User: The target is the TnsA-like heteromeric transposase endonuclease subunit from Mycobacteriaceae.

Target sequence: MTSRTSTKVRSVDEPAAELWWFVRFHDGDVIEWCWRDSGAPPLDELAAIRTPRSSSRNRHIPVSAYSMTNAAVLHLESGLEHDLLRRLDRDPTIRRMVAQPLRLQWTGTEPASHTLDLLTVDDSGAVTVWDVRALDEQDDDFRAKSRVTRDACGIAGWRYEVFSGLDIIERMNLLWLHGFRRRPPWADRYEDAIRTMASAGKVTLAALFGADDGSEEVKPVVWHLLWAGDLCADMNAPWTPHTEVTLGSGVRHD

Starting binder: MTDEELDKYADEILEMIVFMLSTGPSGFDPDFLRLFFGDDDDDDDDDFFSEEDRLLIKRVKEKLLNFPVFKTEAVKELMSKMYDE

All structures and all reported gains, losses and neutral effects are computational estimates, not measurements.

The binder's M20, in helix 1, rests against the target's W176 and W239. How would you rate M20D for predicted binding?

Advisor: Very harmful, most likely. No reliable bound arrangement emerges. Aspartate probably pays heavily for putting a charge between tryptophans, where methionine offers a greasy chain.

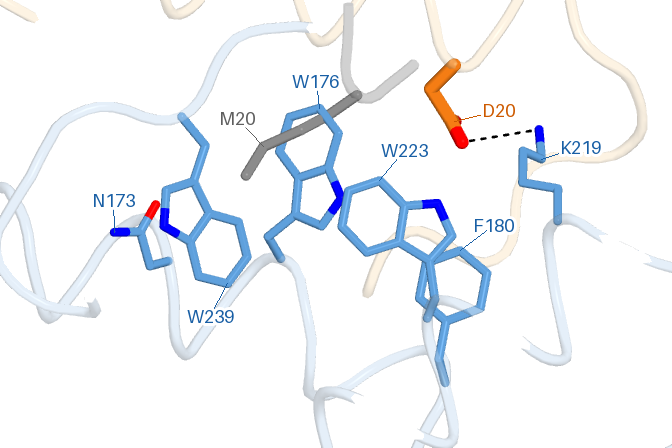
M20D near target W176 and W239, with the old side chain gray, the new one orange and target residues blue. Each close-up shows one of several predicted models, with close polar atoms joined by dashes; some don't hold up in repeat predictions, and the text doesn't count them.

User: The binder's L56, in helix 3, grazes target I168. Say we introduce L56F: predicted gain, loss or no real change?

Advisor: Loss. The ring lies against I168, and binder I13 picks up target P238, so the contacts don't explain the decline.

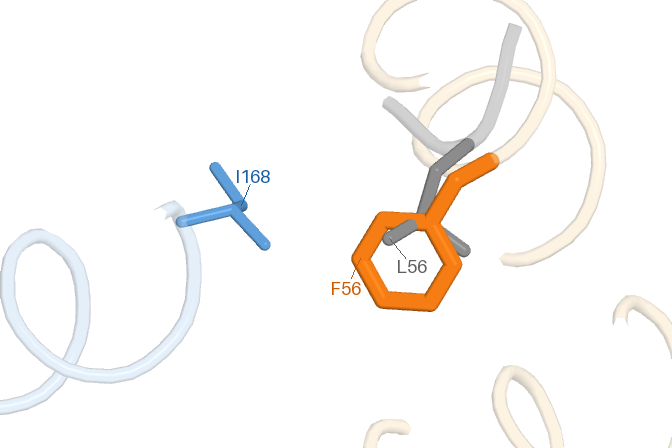
L56F beside target I168.

User: Back at binder M20, against target W176 and W239, characterise the expected outcome of M20T.

Advisor: Impaired binding. Threonine meets target W176 and W223 but loses W239. A short, polar side chain probably fills this space less well than methionine.

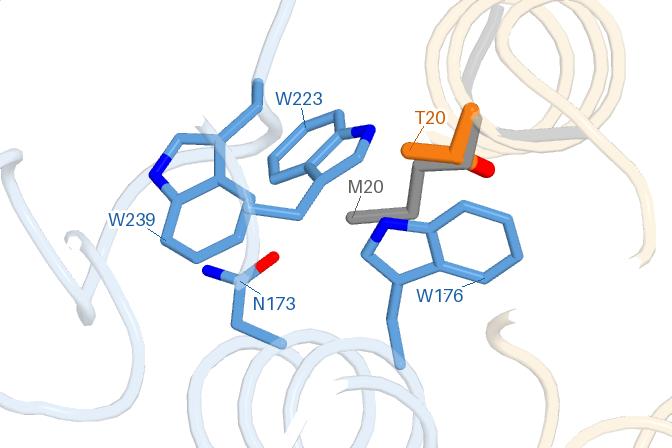
M20T with target W176, W223 and W239.

User: The binder's L35, in helix 2, lightly brushes target R171, M172 and L175. Does L35M affect predicted binding?

Advisor: It doesn't appear to. Methionine settles against target I168 and M172, apparently an even trade of nonpolar side chains. Leucine stays.

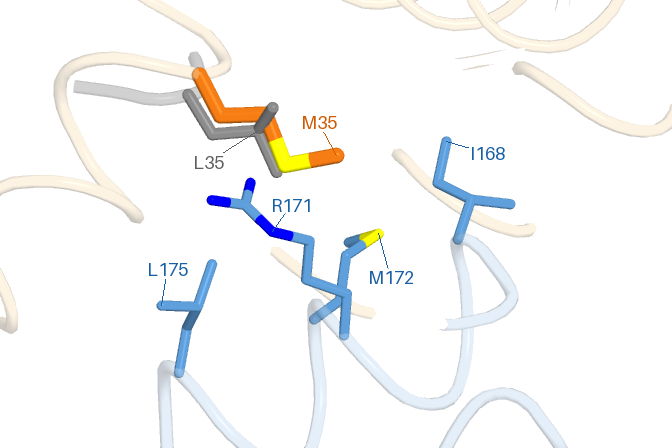
L35M among target I168, R171, M172 and L175.

User: The binder's I17, in helix 1, has no consistent target contact. What is the modelled impact of I17L?

Advisor: Binding strength is essentially unaffected. Leucine makes no lasting contact either, which may explain the tolerance. The substitution is not kept.

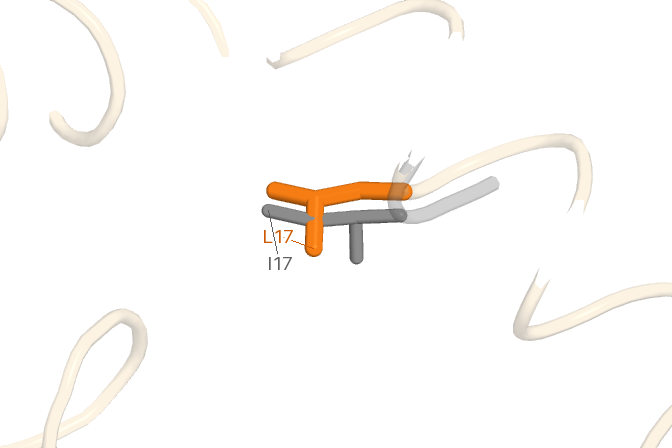
I17L, with no target residue close enough to draw.

User: The binder's loop residue G27 skims target G179 and F180. How does G27N change predicted affinity?

Advisor: It probably raises it, and this becomes the current lead. Asparagine only skims G179, so contacts don't account for the gain. An effect on loop shape is possible.

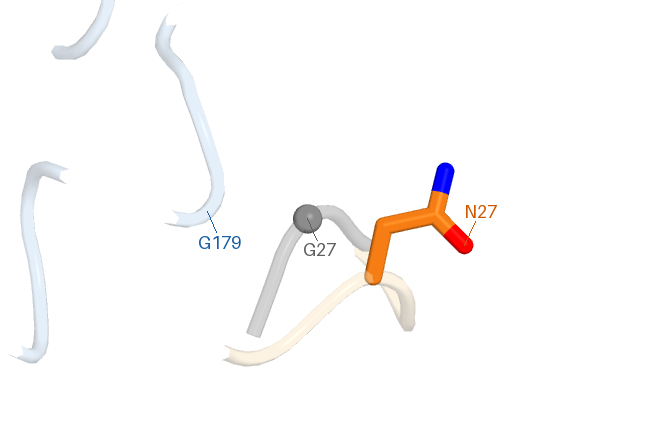
G27N near target G179.

User: The binder's M16, in helix 1, nestles against target M172, P238 and W239. Rate M16L for predicted binding.

Advisor: Very harmful, most likely, against the current lead. Leucine keeps those neighbours, but binder D29 loses its salt bridge to target R86 and its contacts with L175 and H178. The branched side chain may shift how the binder sits, at a cost that new contacts elsewhere don't offset.

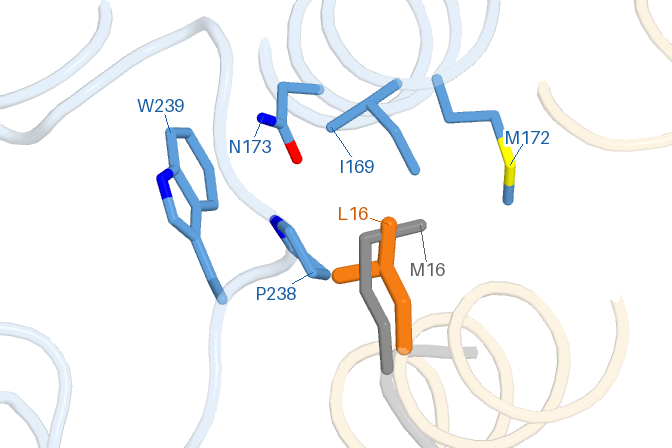
M16L against target M172, P238 and W239.

User: The binder's loop residue D45 just reaches target R171. Would D45Q bring a predicted gain, loss or no real change?

Advisor: Gain, so it joins G27N in the current lead. Glutamine has no persistent target contact. Removing a charge from this very acidic loop might ease repulsion within the binder.

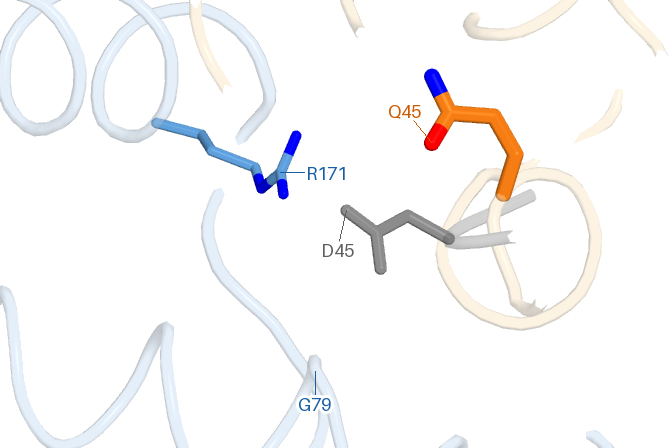
D45Q with target G79 and R171.

User: In the current lead, binder M20 lies against target N173 and W176. Characterise the expected outcome of M20D here.

Advisor: Severely impaired binding. Aspartate keeps W176 and forms a salt bridge and a backbone hydrogen bond with target K219. However, binder I13 loses target I169, and binder M16 loses target M172 and P238. The new charge pair apparently cannot repay the disturbed hydrophobic packing.

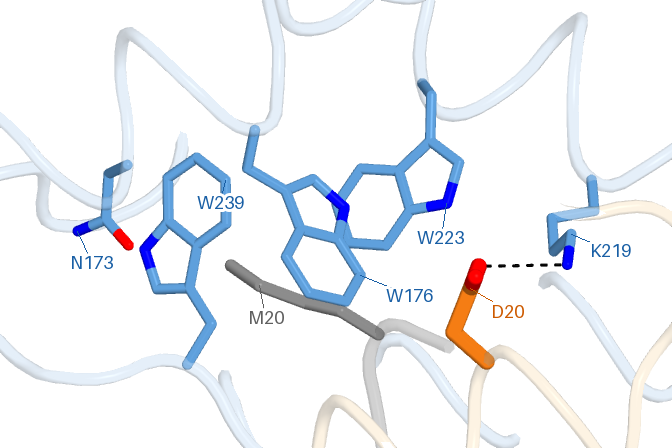
M20D with target N173, W176 and K219.

User: The binder's loop residue D44 grazes target I61. Does D44E affect modelled binding?

Advisor: Not appreciably, and it is left out. Glutamate brushes target G79 and L80 instead. Keeping the same charge at a marginal contact plausibly changes little.

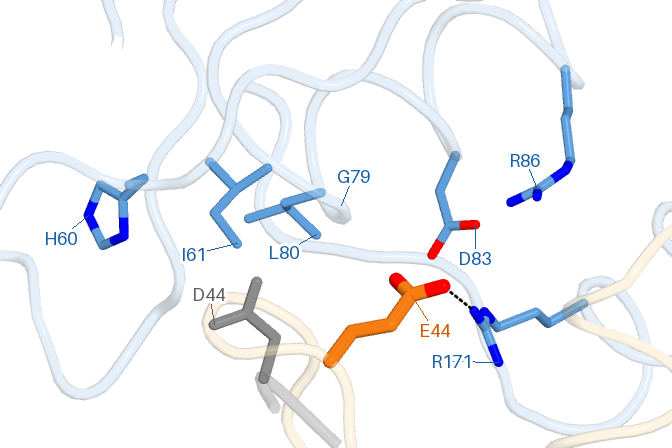
D44E near target I61, G79 and L80.

User: The binder's F32, in helix 2, presses on target L175 and W176. Identify the predicted impact of F32L.

Advisor: Binding strength decreases. Leucine touches both residues, but binder L35 loses the hold on target M172 that it has in the current lead. The broader aromatic ring probably covers this patch better.

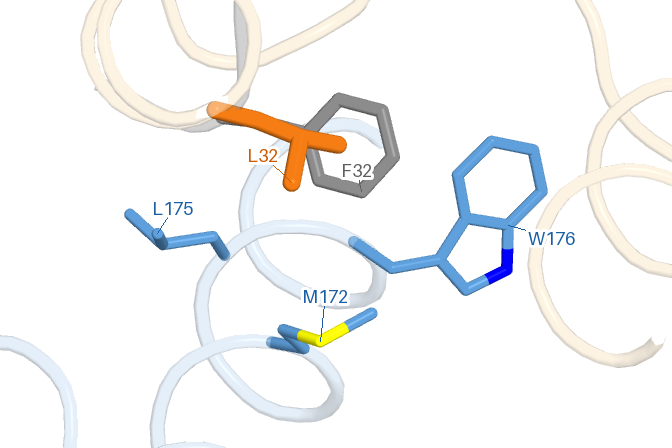
F32L with target M172, L175 and W176.

User: The binder's loop residue F49 sits against target I168 and R171. How does F49Y change predicted affinity?

Advisor: It probably leaves it unchanged. Tyrosine keeps both contacts and hydrogen-bonds to R171, a bond that may merely replace one with water. Phenylalanine stays.

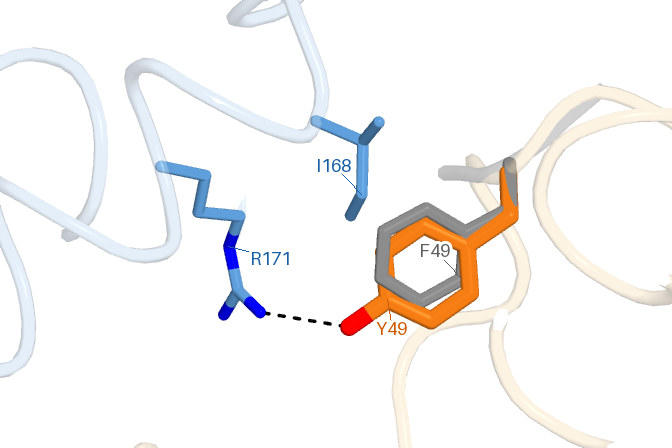
F49Y beside target I168 and R171.

User: The binder's L65, in helix 3, makes no sustained contact with the target. Rate L65K for expected binding.

Advisor: Neutral, most likely. Lysine also stays clear of the target, presumably why its charge is tolerated. It is not carried forward.

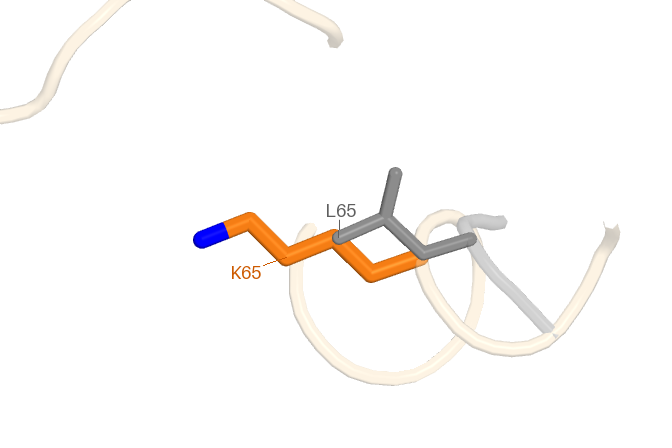
L65K, with no target residue near enough to show.

User: The binder's loop residue P25 lightly touches target F180. Say we make P25L: predicted gain, loss or no real change?

Advisor: Loss. Leucine finds no stable contact, and binder D29 slips off target L175. Proline's rigidity may help position this loop.

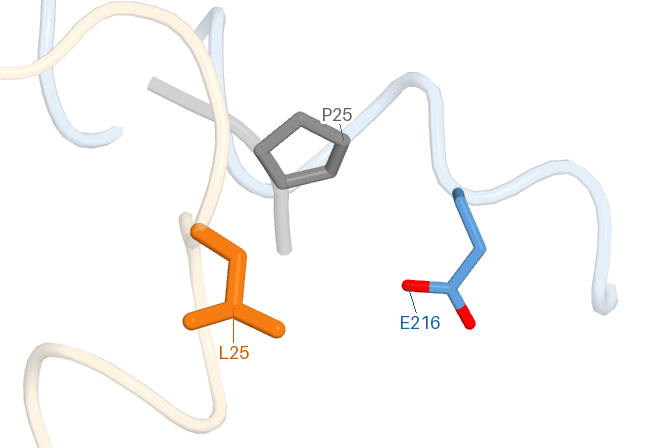
P25L near target E216.

User: Next door, binder S26 leans on target W176 and F180. Characterise the modelled outcome of S26A.

Advisor: Essentially unchanged binding. Alanine keeps both contacts, suggesting the hydroxyl is dispensable. The current lead retains serine.

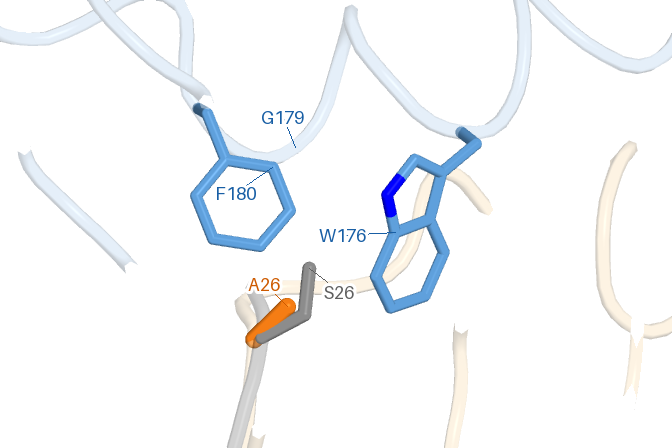
S26A with target W176, G179 and F180.

User: The binder's T23, in helix 1, contacts target F209, K219 and W223, and hydrogen-bonds to W223. Does T23F affect predicted binding?

Advisor: It seems to: binding weakens. Phenylalanine keeps those neighbours and adds target W176, but the hydrogen bond disappears, and binder L35 loses target M172. The site probably suits a small hydrogen-bonding side chain better than a bulky ring.

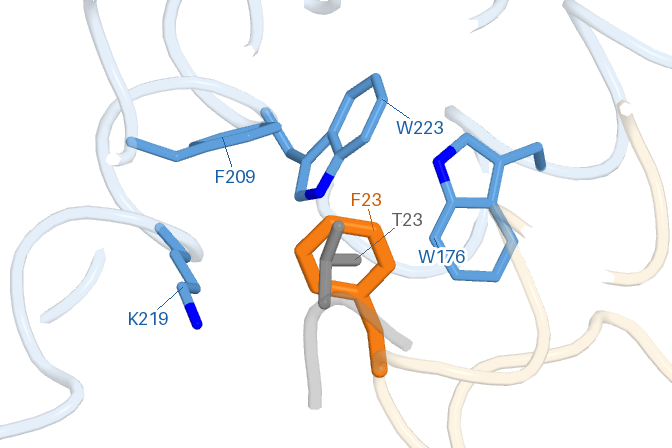
T23F among target W176, F209, K219 and W223.

User: Which design comes out best, and what does this target want?

Advisor: The best carries G27N+D45Q. It is predicted to bind better than the starting binder, with a confidently modelled interface.

Final binder: MTDEELDKYADEILEMIVFMLSTGPSNFDPDFLRLFFGDDDDDDQDDFFSEEDRLLIKRVKEKLLNFPVFKTEAVKELMSKMYDE

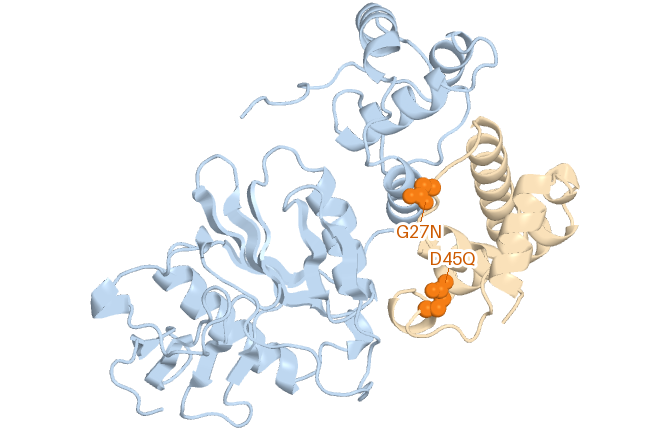
The final complex, with the target pale blue, the binder pale orange and the side chains of G27N+D45Q as orange spheres.

The predictions favor a largely hydrophobic interface. The binder needs methionine at 16, against target M172, P238 and W239, and at 20, against target N173 and W176. They also favor phenylalanine at binder position 32, over target L175 and W176, and threonine at 23, hydrogen-bonded to target W223. Either phenylalanine or tyrosine serves at binder position 49, and either serine or alanine at 26.

Other modelled contacts go untested by substitution. Binder F19 lies against target L205, F209, W223 and W239 through P241, binder I13 meets target I169 and M172, and binder D29 and D31 form salt bridges with target R86.

In the binder's loops, the predictions favor keeping P25 and using N27 and Q45, although none makes a firm target contact. They argue against aspartate or threonine at 20, leucine at 16, 25 or 32, and phenylalanine at 23 or 56. An added contact or salt bridge does not by itself promise better predicted binding.